# Side-chain replacements in a minibinder against an Mrr domain protein

The target is a type IV restriction endonuclease Mrr domain-containing protein from Actinomycetes.

Target sequence: MSNSAWVVRSGRYGKRDEWAIENGYSGGGWRDVADLTEARSREDVERIVAEAYPADSAGARTNAVAQLWALRGRISPGDLLVMPMKTNREIALGRVTSGYRYLDSEDRDQRHVVEVEWLRQVPRSAIKQDLLYTLGSALTIFSPSRNNAVARLEHVLATGEDVGSATMPSARQPAPTAHTADSPTDVVDEPESQPDIADIAQDQISSKIAEEFSGHGFAHLVAALLEAEGFDVDEAPPGADGGIDITAGRGLLGVESPKLIVQVKTGQVASEVVAQLNGLVSTHGADYGLLATWAGLSKPARDAVKHQRFRVKVWDSTDVVDAVLRNYEKLPEDITERLPLRRVWMLKD

Starting binder sequence: GKRKINVNIELTLTAINGKKVIIELPYEYEASPDELDELFLQILNDAFEDLDSLTYQLSLKGIRISPEEYQKAVQEIMDRAAKIIEQLRKEQ

Folding the sequences together gives this model.
Amino acid sequence: MSNSAWVVRSGRYGKRDEWAIENGYSGGGWRDVADLTEARSREDVERIVAEAYPADSAGARTNAVAQLWALRGRISPGDLLVMPMKTNREIALGRVTSGYRYLDSEDRDQRHVVEVEWLRQVPRSAIKQDLLYTLGSALTIFSPSRNNAVARLEHVLATGEDVGSATMPSARQPAPTAHTADSPTDVVDEPESQPDIADIAQDQISSKIAEEFSGHGFAHLVAALLEAEGFDVDEAPPGADGGIDITAGRGLLGVESPKLIVQVKTGQVASEVVAQLNGLVSTHGADYGLLATWAGLSKPARDAVKHQRFRVKVWDSTDVVDAVLRNYEKLPEDITERLPLRRVWMLKD
Amino acid sequence: GKRKINVNIELTLTAINGKKVIIELPYEYEASPDELDELFLQILNDAFEDLDSLTYQLSLKGIRISPEEYQKAVQEIMDRAAKIIEQLRKEQ
């Protein structure tokens, strides 16, 4: 029997990200809500919420009750727990190990929790755009239902990768729409702030890169980025060896420091790859190994990079996207045609 | 038992340039009386996801919704979903 899946956020700006991971918790917030331990029904939670928020609208209180009842009475041991993180653009996945607990914490935002065994963290780029939209809801606590989300998130927990939706043919329903009333007025372009707009835009760019620059194409993008950063780059020809290597250097003839040996991987990188790259740096007399990995590092590989001090640098998908944005005007036309971007100003949250 | 529940939330917002923006959020669900809190959260999650996607797509076309209008939309969605759920509870 499959368990439920829950998305539980870590507070505005991710202020509970590190605390949640380090201590094995999920939840928090609702600082004015009293201990729910003795609330054994939805009606009990409703009563306590009404006491905490007497000035809130009926809609706001109903929303708080539904989410807090999920925490108190519905989230159960064995359920999948998913925490989108703001501090590092990763998604943490784990298993619930307790029912509701009320912690005696000096931080009032760290009291309403469930215990979680955190098992995996993946970059947002490891998850397809449709699922990222589902995870990007404004709710603090919800159970995702669209796009086969539960099965896909279970797969991400197991493998570190989202294989995408198996979209079933279904009867069509009216789709959500937005339109303007008929008006001849020109639109004056002004920046505006909206929650998660920057994440949405960056996720869309990341998804487009993953579609357009897979395999050999990803190595070409990385090479172009290094050239835009001022390196003289020698990209290995495509081969059947399953890996793509780049060498890069500075100065006349491309032989001055920093000198790089670059390996490019689209899948999640295991610790053996880190060790191999470190050896190549030594063998070739380079200054650094650069590991460009779209799906990021496994936990052992992450640990290996920490413990193999000094010579291995990592570009995950966030680093690649940042490099694209920083260097876009210098990228060759064959790349910019496949990745059409424009700059806009946006207000900050 | 489970029953079909049709939800239609229509929002009228004013863009920064003065244009009226009409957003339609139609949904169909199946839920039993014991699932009404879950249904409420499903309605909110779907509506917030669609609001974010649609306002982003509008912004790409130069049609911008202010933070204040966005928060008005969020509140309207919560209020309408709460009324739908309240009515469903009364029918039990």
């Amino acid at each position: 029997m499959s368990n439920s899946a829950w998305v539980v956020r870590s507070g505005r700006y991710g202020k509970r990200d590190e605390w949640a991971i380090e201590n094995g918790y999920s939840g928090g917030g609702w600082r004015d809500v009293a201990d729910l331990t003795e609330a054994r029904s939805r009606e009990d939670v409703e009563r306590i919420v009404a006491e905490a928020y007497p000035a809130d609208s009926a809609g706001a209180r109903t929303n708080a009750v539904a989410q807090l009842w999920a925490l108190r009475g519905r989230i159960s041991p064995g359920d999948l727990l998913v925490m989108p993180m703001k501090t590092n653009r990763e998604i943490a996945l784990g298993r619930v190990t307790s029912g509701y607990r009320y912690l005696d914490s000096e931080d009032r935002d760290q009291r309403h929790v469930v215990e979680v065994e955190w098992l995996r963290q993946v970059p947002r780029s490891a998850i397809k755009q449709d699922l990222l939209y589902t995870l990007g809801s404004a709710l603090t606590i919800f159970s995702p239902s669209r796009n086969n989300a539960v099965a896909r998130l279970e797969h991400v927990l197991a493998t570190g990768e989202d294989v995408g939706s198996a979209t079933m043919p279904s009867a069509r329903q009216p789709a959500p729409t937005a339109h303007t009333a008929d008006s001849p007025t020109d639109v004056v372009d002004e920046p505006e702030s909206q929650p998660d707009i920057a994440d949405i835009a960056q996720d869309q760019i990341s998804s487009k890169i993953a579609e357009e620059f897979s395999g050999h194409g990803f190595a070409h993008l990385v090479a172009a980025l290094l050239e835009a950063e001022g390196f003289d780059v020698d990209e290995a020809p495509p081969g059947a060896d399953g890996g793509i290597d780049i060498t890069a250097g500075r100065g006349l003839l491309g032989v001055e420091s920093p000198k790089l040996i670059v390996q490019v991987k689209t899948g999640q990188v295991a610790s053996e790859v880190v060790a191999q790259l470190n050896g190549l740096v030594s063998t070739h007399g380079a200054d650094y190994g650069l590991l460009a990995t779209w799906a990021g590092l496994s936990k052992p590989a992450r640990d290996a990079v920490k413990h193999q001090r000094f010579r291995v640098k990592v570009w995950d998908s966030t680093d690649v996207v940042d490099a694209v944005l920083r260097n876009y005007e210098k990228l060759p036309e064959d790349i910019t045609e496949r990745l059409p971007l424009r700059r806009v100003w946006m207000l900050k949250d | 038992g489970k029953r079909k529940i049709n939800v239609n939330i229509e929002l009228t917002l004013t863009a920064i340039n003065g244009k009226k923006v009409i957003i339609e959020l139609p949904y169909e669900y199946e839920a039993s009386p014991d699932e009404l809190d879950e249904l409420f959260l499903q309605i909110l999650n779907d509506a917030f996801e669609d609001l974010d996607s649609l306002t982003y797509q509008l912004s790409l076309k130069g049609i911008r919704i202010s933070p204040e209008e966005y928060q008005k939309a969020v509140q309207e969605i919560m209020d309408r979903a709460a009324k739908i759920i309240e009515q469903l509870r009364k029918e039990q």

All structures here are computed, and every statement about binding is a prediction drawn from them, not a measurement.

## Ile16 to His, Glu24 to Ser, Phe40 to Lys

Applied to the starting binder, Ile16 to His, Glu24 to Ser and Phe40 to Lys are predicted to disfavor binding. They fall in a loop, the second strand and the first helix, respectively. Neither sequence docks convincingly, so contacts cannot explain the difference. The starting binder remains the template, the best design so far on which the next is built.

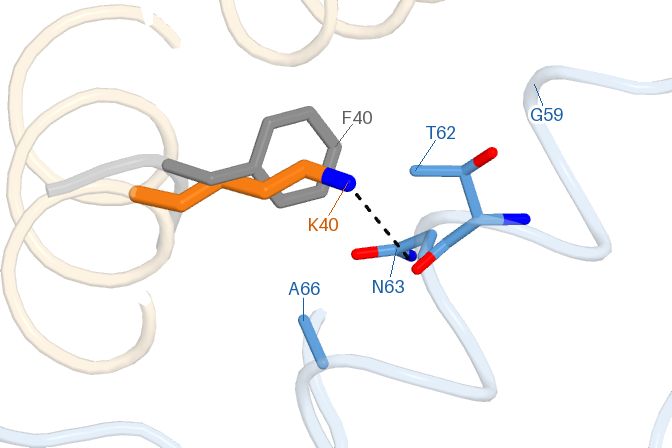
Binder Phe40 to Lys near target Thr62, Asn63 and Ala66, with the old side chain gray, the new one orange and target residues blue. Only one of the repeated predictions is pictured each time, with dashes for its possible hydrogen bonds; a bond that most other predictions lack is treated as absent in the text.

## Ile16 to Phe, Val21 to Arg, Tyr27 to Phe

Ile16 to Phe, Val21 to Arg and Tyr27 to Phe together weaken predicted binding. The binder's loop gains an aromatic ring, while its second strand gains a charge and loses a hydroxyl. The placement on the target stays uncertain, and the set is dropped.

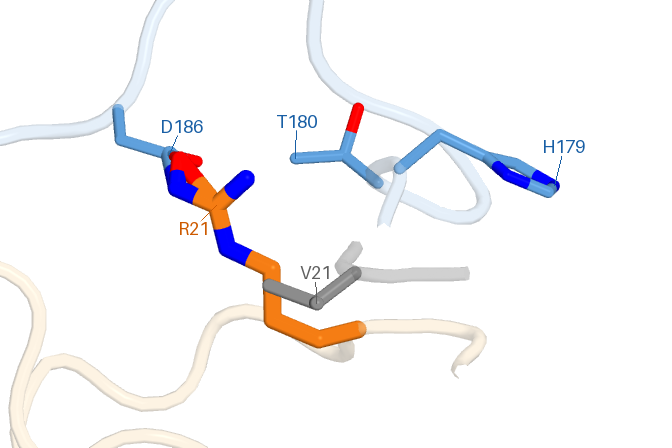
Binder Val21 to Arg, with target His179, Thr180 and Asp186.

## Gln42 to Asn

For the Gln42 to Asn variant, the predicted verdict is a roughly equivalent binder. The replacement keeps an amide on the first helix but shortens its reach by one carbon. No reliable binding mode emerges, and the template keeps Gln42.

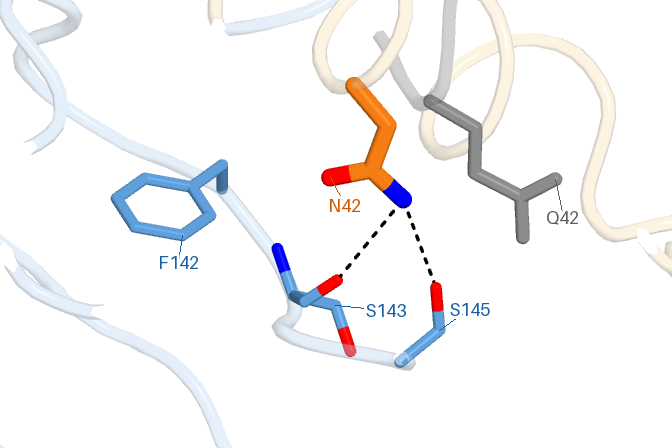
Binder Gln42 to Asn, with target Phe142, Ser143 and Ser145.

## Met78 to Tyr

Applied to the template, Met78 to Tyr is expected to disfavor binding. A flexible side chain on the second helix gives way to a rigid ring, but with neither design securely placed, the cause is unclear. Met78 stays.

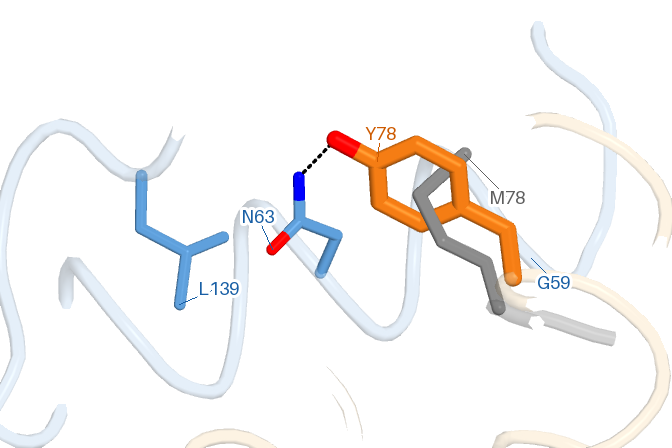
Binder Met78 to Tyr, with target Gly59, Asn63 and Leu139.

## Glu28 to Arg, Leu41 to Met, Ala82 to Glu

Glu28 to Arg, Leu41 to Met and Ala82 to Glu weaken binding in the model. They reverse a charge on the binder's second strand, unbranch a side chain on its first helix and add an acid to its second. There are no dependable contacts to interpret, and none of the three is kept.

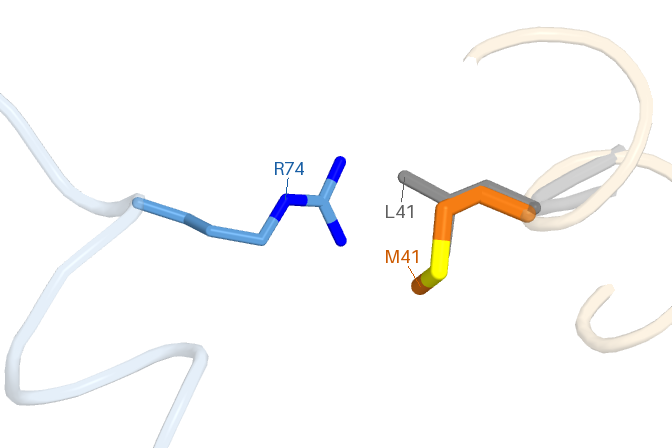
Binder Leu41 to Met near target Arg74, with the old binder laid onto the new pose.

## Glu24 to Ala

The Glu24 to Ala variant is predicted to be about equivalent to the template. Removing this carboxylate from the second strand leaves the docking as unresolved as before, and Glu24 is retained.

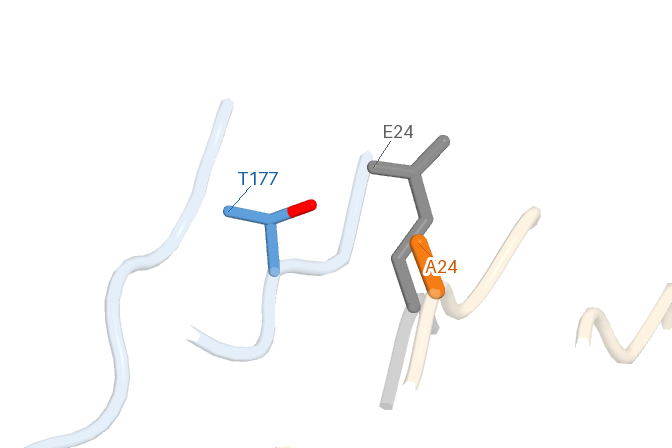
Binder Glu24 to Ala, with target Thr177.

## Ile22 to Val, Pro26 to Ala, Leu41 to Thr

In the template, Ile22 to Val, Pro26 to Ala and Leu41 to Thr are computed to disfavor binding. All three reduce nonpolar surface, two on the second strand and one on the first helix. Without a trustworthy complex, the loss cannot be traced to any contact. The template is unchanged.

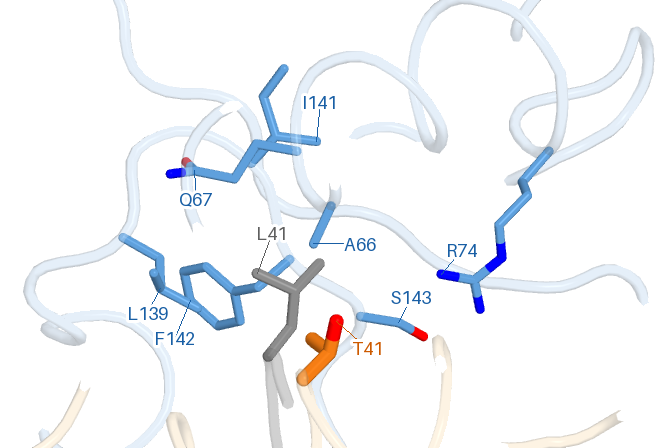
Binder Leu41 to Thr, with target Ala66, Gln67, Leu139 and Phe142 among its neighbors.

## Glu49 to Gln

Glu49 to Gln improves predicted binding, and the binder now takes up a well-defined position. On its first helix, Gln49 hydrogen-bonds to the backbone of target Tyr133 and rests against Tyr133 and Ser137.

Glutamine is nearly the same shape as glutamate, but it is neutral and can donate hydrogen bonds. That probably suits a site beside the target's main chain, where a carboxylate would be costly to strip of water. This design becomes the template.

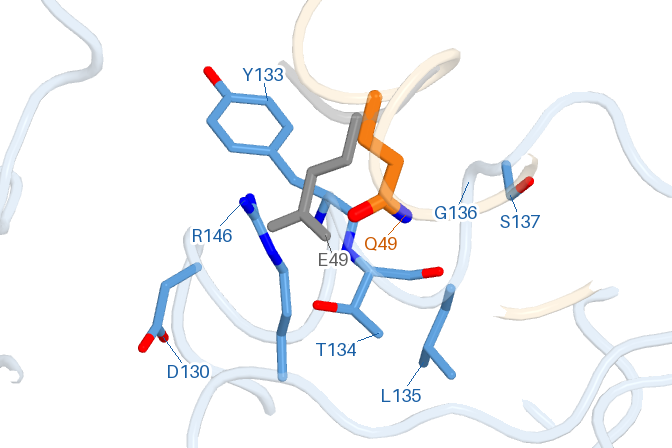
Binder Glu49 to Gln, with target Tyr133, Gly136 and Ser137 among the surrounding residues.

## Val74 to Arg

For the Val74 to Arg variant, the computed verdict is a greatly improved binder. Yet neither side chain at this second-helix position keeps a lasting contact with the target. The differences appear on the first helix, where binder Glu38 now meets target Trp6, Leu41 meets target Phe142, and Asp50 hydrogen-bonds to target Tyr133. Binder Asn45 loses its hydrogen bond to target Ser137.

The effect therefore seems indirect. Arginine favors helices more than valine does and may steady the fold, although the contacts do not establish this. The replacement is carried forward.

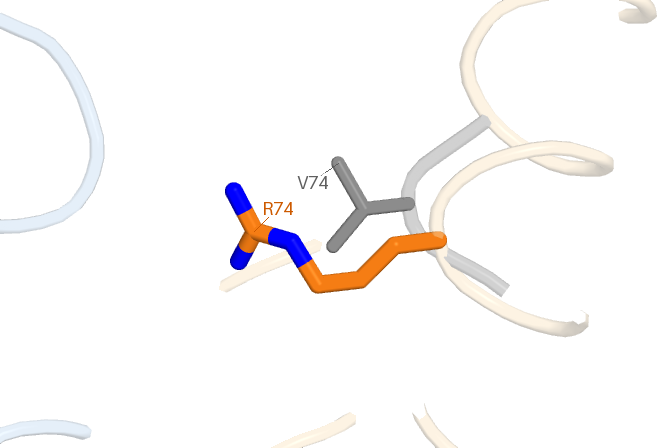
Binder Val74 to Arg, with no target residue close enough to be drawn.

## Pro26 to Ile, Glu28 to Gly, Gln57 to Met

Applied together, Pro26 to Ile, Glu28 to Gly and Gln57 to Met are predicted to disfavor binding. On the binder's second strand, Pro26 lies against target Pro174 and Ala175, whereas isoleucine keeps only Pro174. Glu28 brushes target Gln173 and Pro174, and glycine brushes only the latter. On the first helix, Met57 fails to hold the contact that Gln57 makes with target Val188.

Thinner packing at these sites may add up to the loss, and glycine may also loosen the strand. The set is discarded.

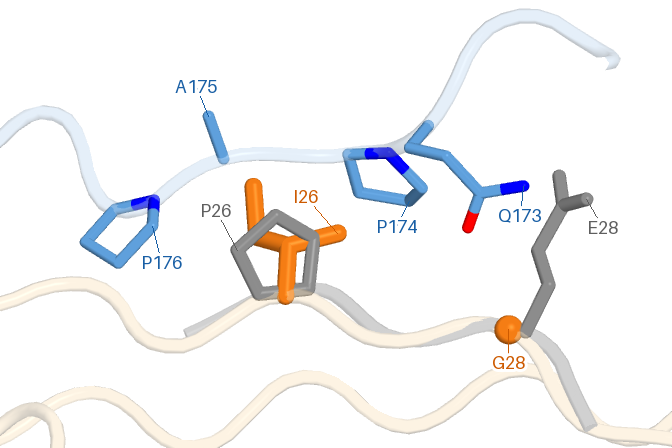
Binder Pro26 to Ile and Glu28 to Gly, along target Gln173 through Pro176.

## Lys19 to Met, Asp79 to Glu, Arg89 to Glu

Lys19 to Met, Asp79 to Glu and Arg89 to Glu sharply weaken modeled binding. Lys19, on the binder's second strand, trades a salt bridge with target Asp182 for packing against Thr180. On the second helix, position 79 loses its glancing contact with target Ser57 and Gly59. Position 89 no longer puts a positive charge near target Arg42, but its glutamate finds no stable partner.

Binder Glu28 and Asp37 gain packing on target Pro174 and Trp69, respectively, without rescuing the design. The broken salt bridge is a plausible cause, though it is not isolated. The template stands.

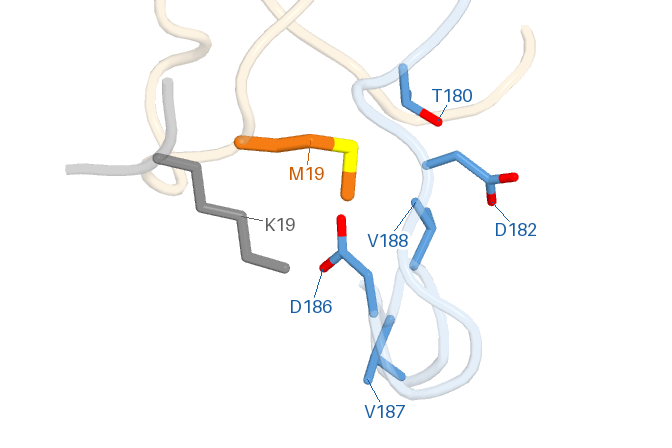
Binder Lys19 to Met, with target Thr180, Asp182 and Asp186 among nearby residues.

## Leu25 to Phe

The Leu25 to Phe variant is predicted to be an impaired binder. Both side chains on the second strand only graze target Pro176, so the ring adds little directly. Elsewhere, binder Phe48 leaves target Ala138, and Gln42 exchanges its hydrogen bond to target Ser145 for simple packing. Binder Asn45 regains its bond to target Ser137, and Glu28 settles against target Pro174.

These scattered shifts suggest that the added bulk disturbs the seating of the first helix. Leu25 is retained.

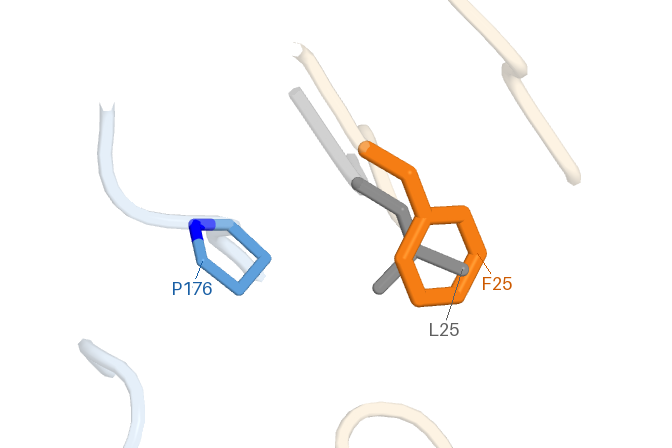
Binder Leu25 to Phe, with target Pro176.

## Leu41 to Glu, Leu58 to Ile, Leu60 to Ile

Applied to the template, Leu41 to Glu, Leu58 to Ile and Leu60 to Ile are predicted to strongly disfavor binding, and the defined binding mode disappears. All three lie on the first helix. In the template, Leu41 nestles among target Ala66, Gln67, Leu139 and Phe142, Leu58 touches target Ala178, and Leu60 has no persistent target contact.

Putting a carboxylate into the largely nonpolar site of Leu41 is the likeliest problem, although two beta-branched isoleucines could also strain the helix. The leucines stay.

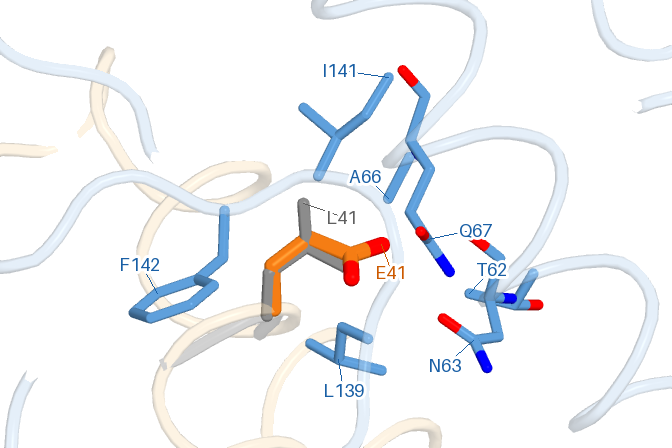
Binder Leu41 to Glu among target Ala66, Gln67, Leu139 and Phe142, with the variant laid onto the earlier design's pose.

## Tyr27 to Lys

Tyr27 to Lys is expected to weaken binding. On the second strand, the tyrosine lightly touches target Arg146 and Pro176, whereas the lysine lies against Arg146 and Gln173. Binder Asp46 loses its packing on Arg146, while Glu28 gains contact with target Pro174 and Asn45 both packs against and hydrogen-bonds to target Ser137.

A positive charge beside the target arginine may repel it and unsettle its contact with Asp46, outweighing the added packing. Tyr27 is kept.

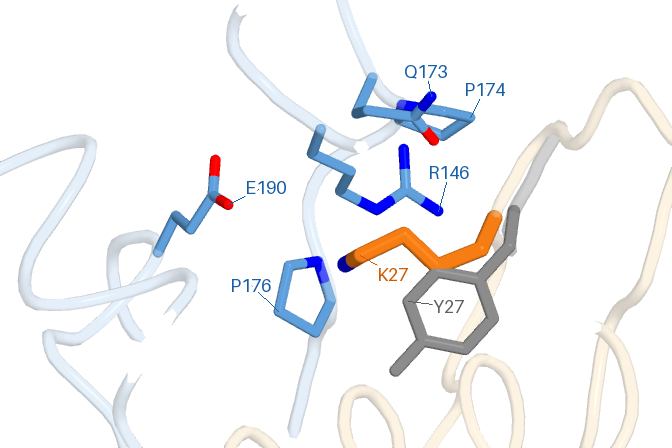
Binder Tyr27 to Lys, with target Arg146, Gln173 and Pro176 among its neighbors.

## Glu28 to Val, Phe40 to Tyr, Gln57 to Glu

For the variant with Glu28 to Val, Phe40 to Tyr and Gln57 to Glu, the predicted verdict is a roughly equivalent binder. Val28 turns a faint strand contact into packing on target Pro174 and a main-chain hydrogen bond to Gln173. On the first helix, Tyr40 keeps target Thr62 and Ala66 but loses Asn63, and position 57 moves from target Val188 to Pro191.

Binder Asp37 shifts from target Arg42 and Ala66 to Trp69 and Arg74, and binder Ile22 loses target Ala181. Gains and losses appear to cancel, and the template is unchanged.

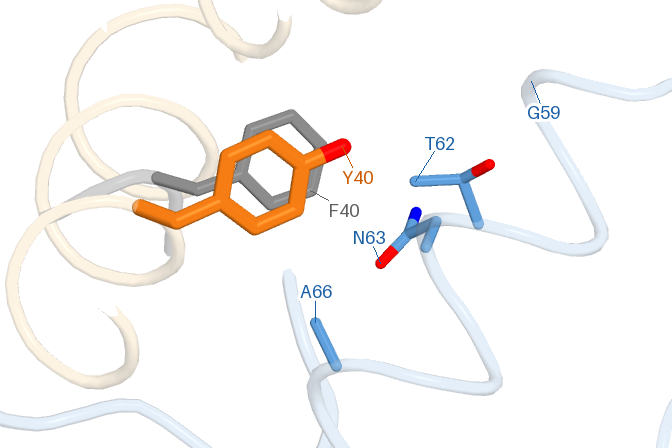
Binder Phe40 to Tyr, with target Gly59, Thr62, Asn63 and Ala66.

## Asn45 to Gln, Phe48 to Trp, Asp79 to Glu

Applied to the template, Asn45 to Gln, Phe48 to Trp and Asp79 to Glu are predicted to favor binding. On the first helix, Asn45 touches target Leu139 and Phe142, while the longer Gln45 hydrogen-bonds to the backbone of Thr134 and lies against Ser137 and Phe142. Trp48 brings a larger ring to the same target Ala138 and Leu139 that Phe48 covers. Binder Leu41 loses target Phe142.

On the second helix, Glu79 converts a marginal contact into hydrogen bonds with target Ser57 and the backbone of Gly59. Extra reach may help, but the same replacement makes no such bonds alongside Met19 and Glu89, so its value seems to depend on context. No single replacement can be credited, and all three are kept.

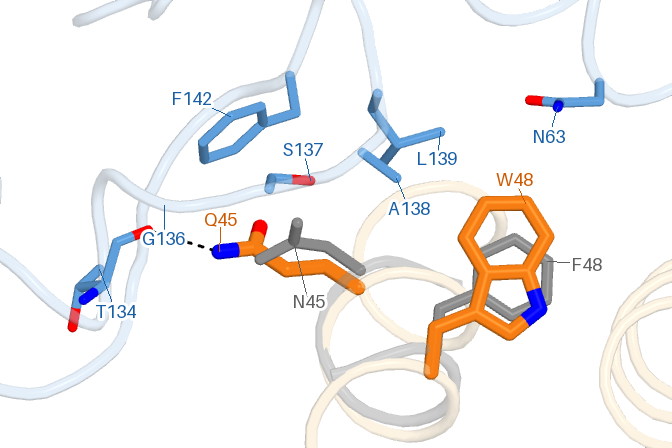
Binder Asn45 to Gln and Phe48 to Trp, with target Thr134, Ser137, Ala138, Leu139 and Phe142 among nearby residues.

## What the target asks of a binder

The best design overall carries Gln45, Trp48, Gln49, Arg74 and Glu79. It has a confidently modeled interface and is predicted to bind far better than the starting binder.

Final binder sequence: GKRKINVNIELTLTAINGKKVIIELPYEYEASPDELDELFLQILQDAWQDLDSLTYQLSLKGIRISPEEYQKARQEIMERAAKIIEQLRKEQ

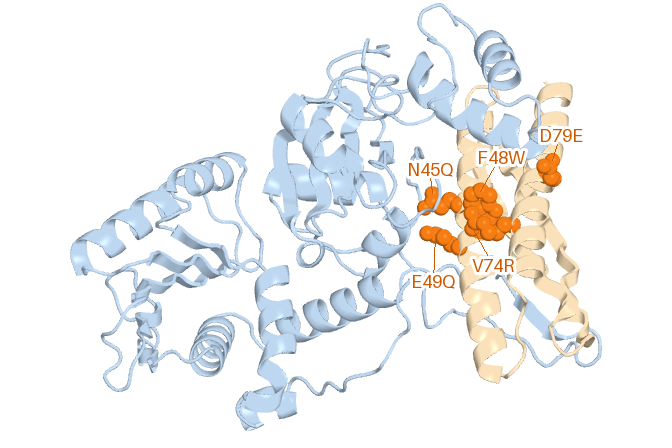
The final complex, with the target pale blue, the binder pale orange and side chains that differ from the start as orange spheres.

The predictions favor a first helix with a nonpolar center. Binder Phe40, Leu41, Leu44 and Trp48 cover a target surface formed by Thr62, Asn63, Ala66, Gln67, Ala138 and Leu139. Beside it, neutral amides at binder positions 45 and 49 reach the target backbone at Tyr133, Thr134 and Gly136. Charges pair up around this center, with binder Asp37, Glu38, Asp46 and Lys61 meeting target Arg42, Arg74, Arg146 and Asp186, respectively.

The binder's second strand supplies main-chain hydrogen bonds from Lys20, Ile22 and Glu24 to target Ala181, His179 and Thr177. Binder Pro26 and Leu54 add nonpolar packing along target Pro174 through Ala178. On the second helix, binder Gln75 and Glu79 offer polar groups to target Ser57, and Met78 lies against target Gly59, Ala60 and Asn63. Arginine at binder position 74 is strongly favored despite making no steady contact.

Single replacements argue against glutamate at binder position 49, phenylalanine at 25 and lysine at 27, and, from before the docking is defined, tyrosine at 78. Less certainly, because the evidence comes from combined replacements, the predictions also discourage a charge at position 41 and the loss of Lys19 or Pro26.